Designing a minibinder against an HNH endonuclease motif protein

The target is an HNH endonuclease signature motif containing protein from Enterobacteriaceae.

Target sequence: MVAMKTDGIEEKELQPNIPDETTVPGKRKGSKTTVETRPDQASFAEAVRNNCYDQCVITGSRLRQRTEAAHLMEHRNGGVDHYTNGLLLRHDIHDLFDANMIAIHPVTLEVNILAEALAVDHDLAAYQGEFIKPLRKPINTDFLKHRRQVFQHRNQT

Starting binder sequence: QELSEEQLRRAIARLRARLERIAEKGGAAAENSRRNLEELPSADNPESRRRLPPFLQDEIEEIAREQ

Modelled complex:
Amino acid sequence: MVAMKTDGIEEKELQPNIPDETTVPGKRKGSKTTVETRPDQASFAEAVRNNCYDQCVITGSRLRQRTEAAHLMEHRNGGVDHYTNGLLLRHDIHDLFDANMIAIHPVTLEVNILAEALAVDHDLAAYQGEFIKPLRKPINTDFLKHRRQVFQHRNQT
Amino acid sequence: QELSEEQLRRAIARLRARLERIAEKGGAAAENSRRNLEELPSADNPESRRRLPPFLQDEIEEIAREQ
Repeated sequence: MVAMKTDGIEEKELQPNIPDETTVPGKRKGSKTTVETRPDQASFAEAVRNNCYDQCVITGSRLRQRTEAAHLMEHRNGGVDHYTNGLLLRHDIHDLFDANMIAIHPVTLEVNILAEALAVDHDLAAYQGEFIKPLRKPINTDFLKHRRQVFQHRNQT
Repeated sequence: QELSEEQLRRAIARLRARLERIAEKGGAAAENSRRNLEELPSADNPESRRRLPPFLQDEIEEIAREQ
């Protein structure tokens, strides 16, 4: 089933990437100037999905229609389109993350939710104080700092 | 504002203890905590914190201010 799930090439490129490096972008795959094409030729969204094992790092949802790659630091604030600046989030969680109602602690990777949000949406209690789901490679946790600072300011009020 | 050496020392000790507990749990947070534990300075030398990545420096100082 593996090869058949690759509606593009990304899963294939990711899976064999460790040992088999011959399939790379450049010209036609397999071209000689395989400068080592980088797995980062996958879009930001697909690189983030791969790094998060295709699940929301907060809720664990694996339904692709319901999840999307979120930037940790937005481009306008200096963020980049690289998987180290991304986490996969269920759409509703992503909305709350962008609204600074949920934050991920840059040192501990703990999920924290605004007290006011927990009081109104009790389903969020399942995630409060939990840690994000596994990652394939580390993210750059400096990208979490700005949102955490904004979250903390809101939590004071 | 200016943090005393004692505030910083306590903050480093508290952060270390917290990261040690997280490192026992497994998963991405445990791996991340173990990496951060390797970088934390001794509580007896809080000025070493200035060589740390910004997010660790900020966390130590945040903890120190909460006291």

All structures and binding effects described here come from computation rather than measurement.

1. Q: What does K25E+E59N, in helices 1 and 4, do to the starting binder? A: Predicted affinity decreases sharply. Originally, K25 lies against target F131, while E59 hydrogen-bonds to target H105 and touches V107. Reversing one charge and shortening the other side chain could disturb both sites, but the new design cannot be placed reliably on the target.

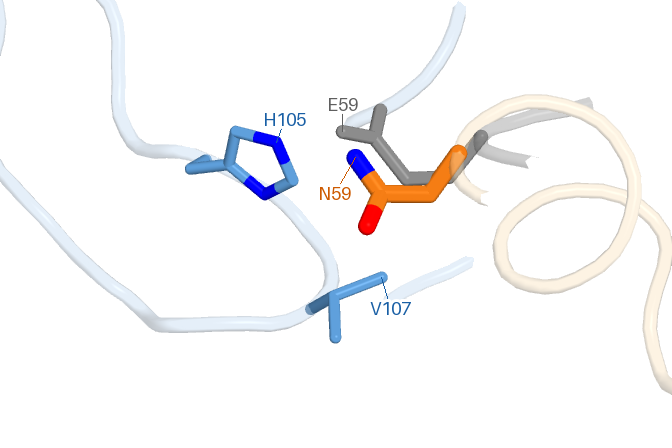
Binder substitution E59N near target H105 and V107, with the old side chain gray, the new one orange and target residues blue. Each close-up shows one of several predicted models, with close polar atoms joined by dashes; a bond that most other predictions lack is treated as absent in the text.

2. Q: How does R18K+R35W, in helices 1 and 2, fare? A: It is predicted to bind worse. Binder R18 touches target T108 and forms a salt bridge with E110, and binder R35 rests against target P138. Lysine keeps the positive charge, whereas tryptophan replaces a flexible charged chain with a bulky ring. The new contacts are uncertain.

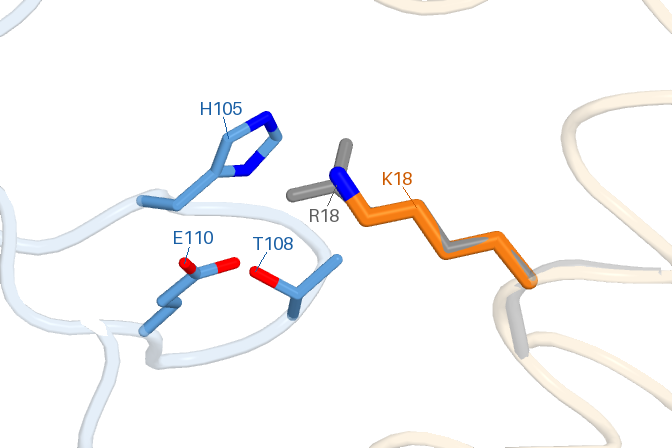
R18K, overlaid on the earlier pose, with target H105, T108 and E110.

3. Q: What about K25E+D58Q? A: It comes out far behind in the prediction, without a dependable pose. In helix 4, binder D58 forms a salt bridge with target K145, which neutral glutamine cannot reproduce. K25E again alters a residue touching target F131, so either substitution could be responsible.

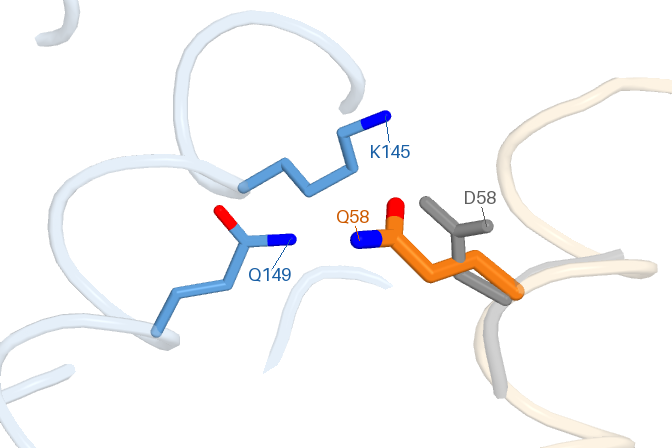
D58Q, overlaid on the earlier pose, with target K145 and Q149.

4. Q: What follows from R35L+E59R? A: The design is expected to be a much weaker binder. Leucine shortens the side chain reaching target P138, and arginine cannot accept a hydrogen bond from target H105 as glutamate can. These are plausible costs, though the new arrangement is unresolved.

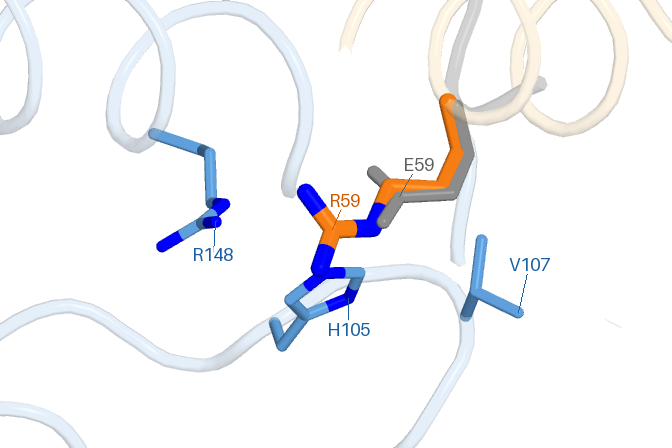
E59R, overlaid on the earlier pose, with target H105, V107 and R148.

5. Q: How do the hydrophobic substitutions I22V+A29L perform? A: Predicted affinity drops steeply. Binder I22 in helix 1 and A29 in helix 2 both meet target F131, and I22 also touches target T108. Shrinking one while enlarging the other may spoil a close fit, but no trustworthy pose confirms this.

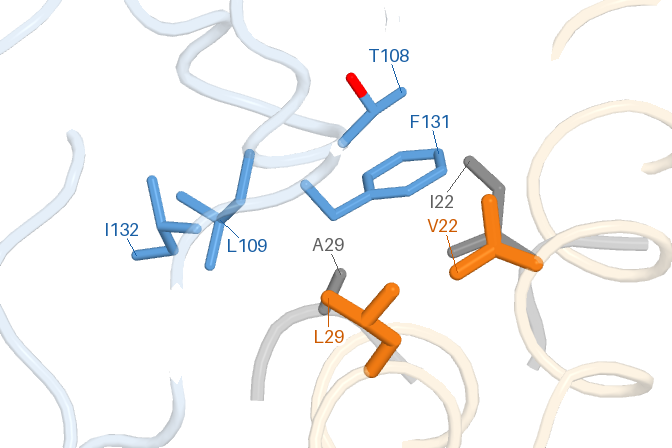
I22V+A29L, overlaid on the earlier pose, with target T108, L109, F131 and I132.

6. Q: What happens with two lysines, R18K+E62K? A: Predicted affinity is about unchanged, and the starting design stays. K18 retains the contact with target T108 and the salt bridge with E110. In helix 4, K62 touches target Q152 but loses glutamate's hydrogen bond to it. The tolerance of R18K here suggests that R35W is the costlier substitution in design 2.

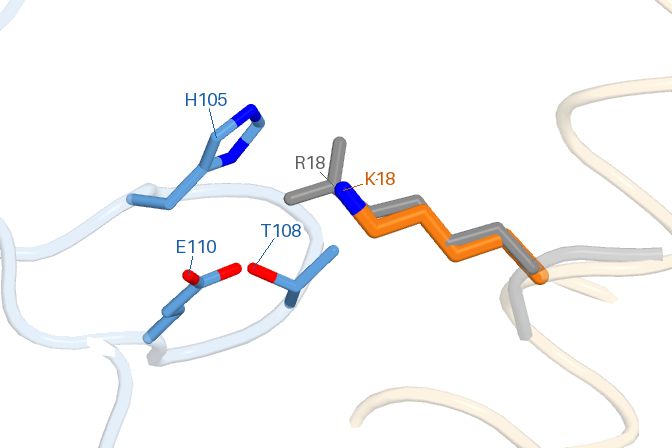
R18K with target H105, T108 and E110.

7. Q: Where does R35S+D58R land? A: It is predicted to bind more weakly, and its placement is uncertain. Serine may be too short to reach target P138, while arginine would put a positive charge beside target K145, where aspartate supplies a complementary negative one.

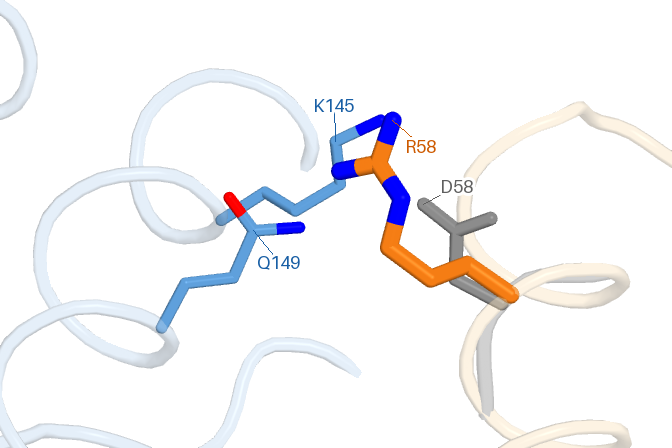
D58R, overlaid on the earlier pose, with target K145 and Q149.

8. Q: And L15I+D58Y? A: This design is predicted to bind far worse. Binder L15 in helix 1 only grazes target V107, whereas D58 holds the salt bridge to target K145. Losing that charge is a common thread with designs 3 and 7, though none isolates it or yields a reliable structure.

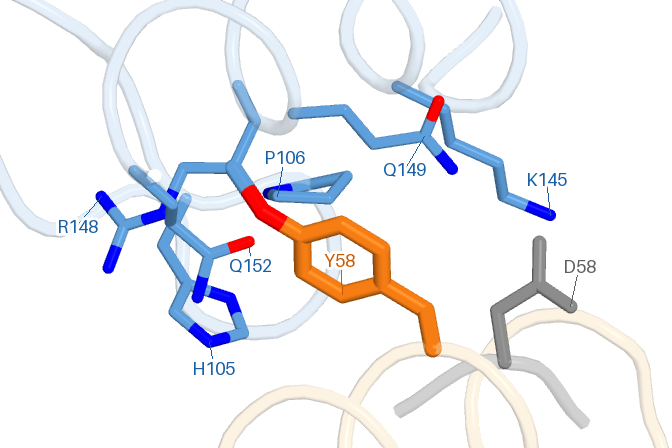
D58Y with target H105, P106, K145, R148, Q149 and Q152.

9. Q: What does I12V+F55S, in helices 1 and 4, do? A: Predicted affinity increases greatly, making this the best design so far, and both substitutions carry forward. Binder position 12 has no consistent target contact before or after. F55 sits against target P106, V107 and D142, whereas S55 only brushes V107, D142 and K145, and the binder shifts. A small polar side chain may suit this partly charged patch better than an aromatic ring, although I12V could contribute indirectly.

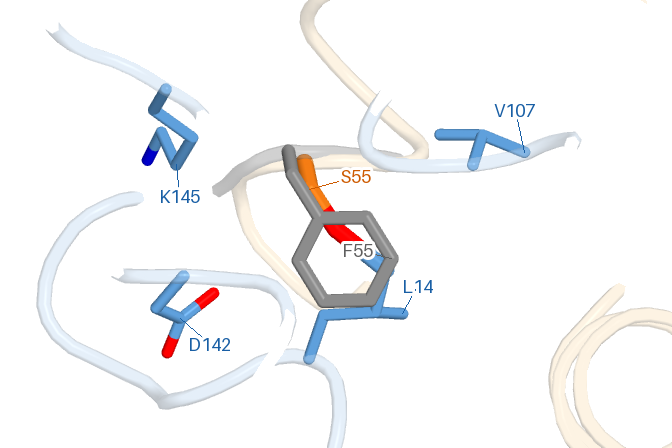
F55S, with the old binder overlaid on the new pose, near target L14, V107, D142 and K145.

10. Q: What does adding L8R+E61D, in helices 1 and 4, do? A: It comes out about level in the prediction and is not kept. The pose moves, but neither binder position steadily engages the target with either side chain, which may explain the tolerance.

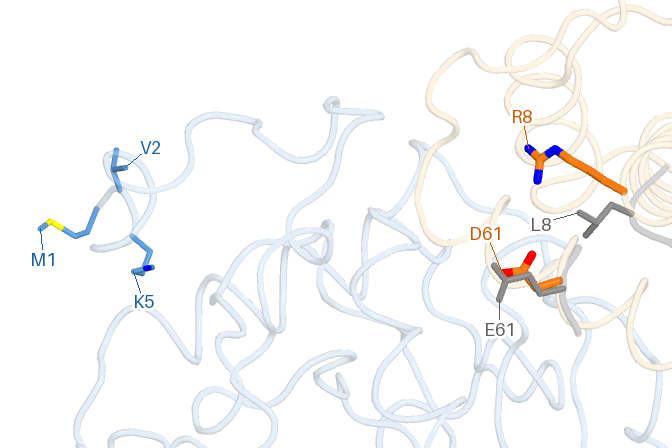
L8R+E61D with target M1, V2 and K5.

11. Q: How does R35K+L52V compare with the best design so far? A: It is expected to be a weaker binder. K35 loses arginine's contact with target P138 as the binder moves, while binder loop position 52 has no lasting contact either way. Since lysine preserves the charge, arginine's reach or flat tip may be what counts, though L52V could also matter.

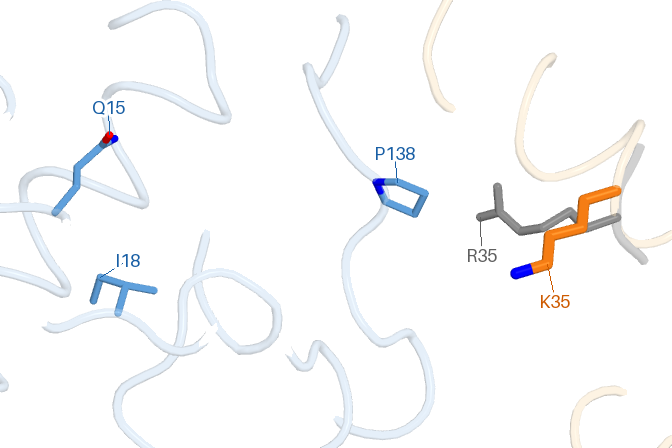
R35K with target Q15, I18 and P138.

12. Q: What comes of two aromatic substitutions, L19F+E59Y? A: The design falls far behind in the prediction. In helix 1, F19 presses against target V107, which leucine only skims. Y59 touches target H105, V107 and T108 but lacks the hydrogen bond to H105. The pose shifts, and binder L56 loses its contact with target V107. The added ring contacts apparently cannot offset these losses.

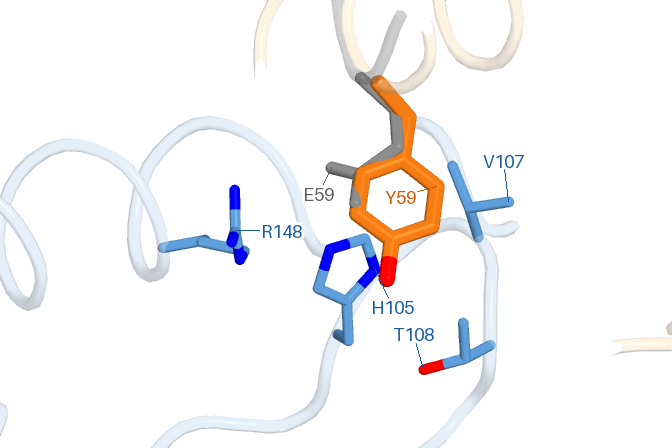
E59Y with target H105, V107, T108 and R148.

13. Q: What about E5G+L8E, early in helix 1? A: Predicted affinity stays much the same, so neither is retained. Neither position contacts the target steadily, before or after. The pose adjusts and binder S55 gains a contact with target P106, with no evident benefit.

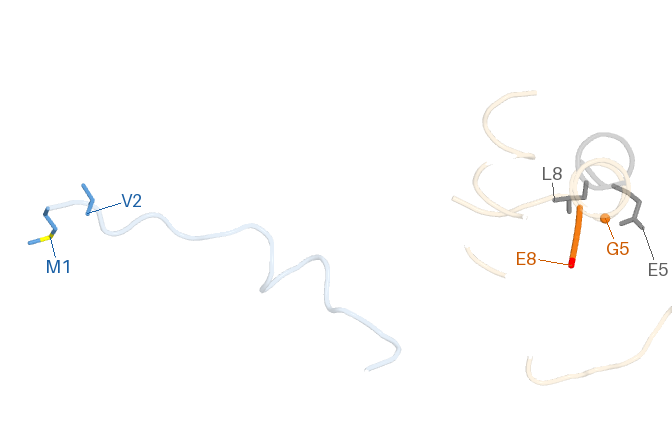
E5G+L8E with target M1 and V2.

14. Q: How does L15R+R51T turn out? A: It is predicted to bind much more weakly, with no reliable placement. Binder L15 lightly touches target V107, and binder loop residue R51 has no stable target partner, so the contacts explain little. A charge at position 15 might disturb packing between the binder's own helices.

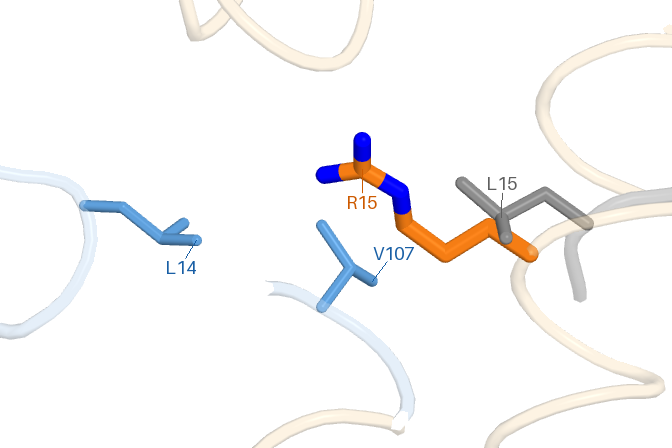
L15R, overlaid on the earlier pose, with target L14 and V107.

15. Q: What is the effect of A30G+S33A in helix 2? A: The design is predicted to bind more tightly and becomes the best design so far, with both substitutions kept. Neither position has a persistent target contact in either version, so direct contacts do not explain the gain. The pose shifts, perhaps reflecting a change in how helix 2 sits.

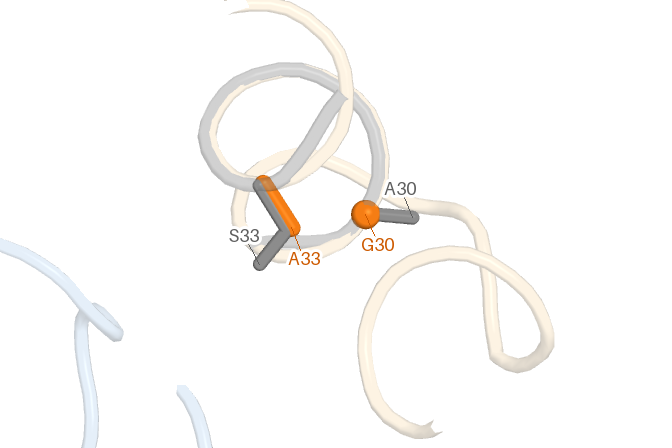
A30G+S33A, with no target residue near enough to draw.

16. Q: What happens on adding I22A+N36I? A: Predicted affinity decreases sharply, and the pose becomes uncertain. Alanine removes most of the side chain touching target T108 and F131. In helix 2, N36 hydrogen-bonds to the backbone of target V107, which an isoleucine side chain cannot do. Either loss could account for the result.

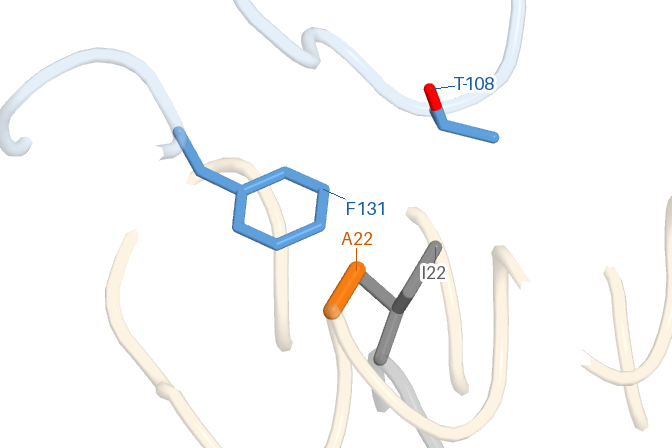
I22A with target T108 and F131.

17. Q: How does S55H+L56Q in helix 4 fare? A: It is predicted to bind far worse. Like serine, H55 only brushes target V107, D142 and K145. Polar Q56, however, loses leucine's contact with target V107, and binder N36 loses its hydrogen bond to that residue's backbone. This points toward L56Q, without ruling out S55H.

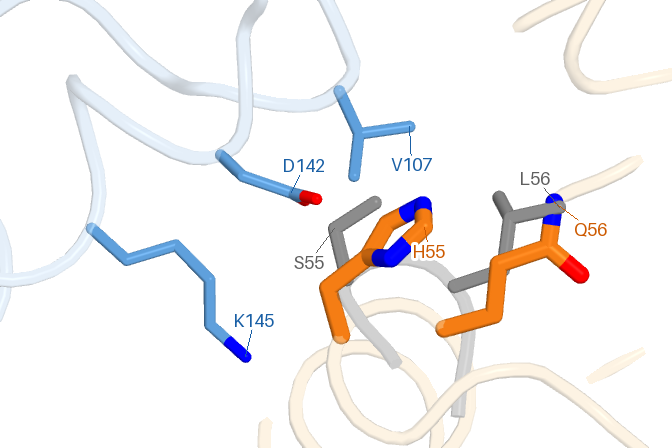
S55H+L56Q with target V107, D142 and K145.

The best design overall is design 15, carrying I12V+A30G+S33A+F55S. It is predicted to bind far better than the start, with a confidently modelled interface.

Final binder sequence: QELSEEQLRRAVARLRARLERIAEKGGAAGENARRNLEELPSADNPESRRRLPPSLQDEIEEIAREQ

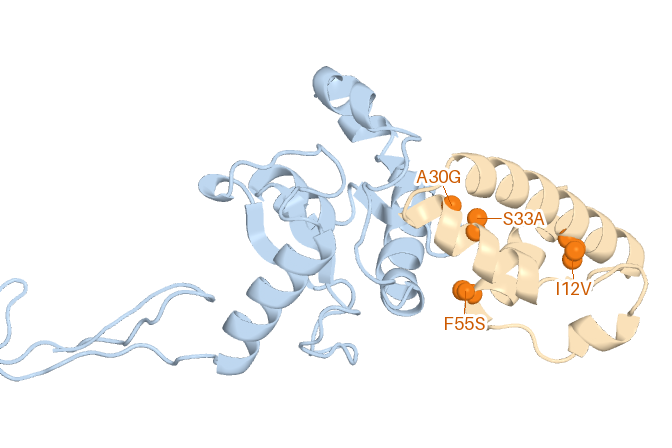
The final complex, with the target pale blue, the binder pale orange and side chains that differ from the start as orange spheres.

So what does this target want from a binder? The predictions favor surrounding target V107 with aliphatic side chains, binder L19 and L56, while binder N32 and N36 hydrogen-bond to its backbone. Target F131 is met by the binder's branched I22, small A29 and long K25. Binder A28 fits against target I132, P134 and L135, and an arginine at binder position 35 reaches target P138.

Along helix 4, the predictions favor acidic side chains: D58 for target K145 and E59 for target H105. Binder E62 pairs with target R148 and hydrogen-bonds to Q152 in the final model, though lysine is tolerated there in an earlier design. Serine is favored over phenylalanine at binder position 55, at least alongside V12, and the G30 and A33 pair is favored despite lacking steady target contacts.

Because substitutions come in pairs, individual roles remain inferences. With that caution, the predictions argue against removing the binder's acids at 58 and 59, replacing R35 or N36, resizing I22 and A29, making position 25 acidic, or putting polar side chains in place of L15 and L56.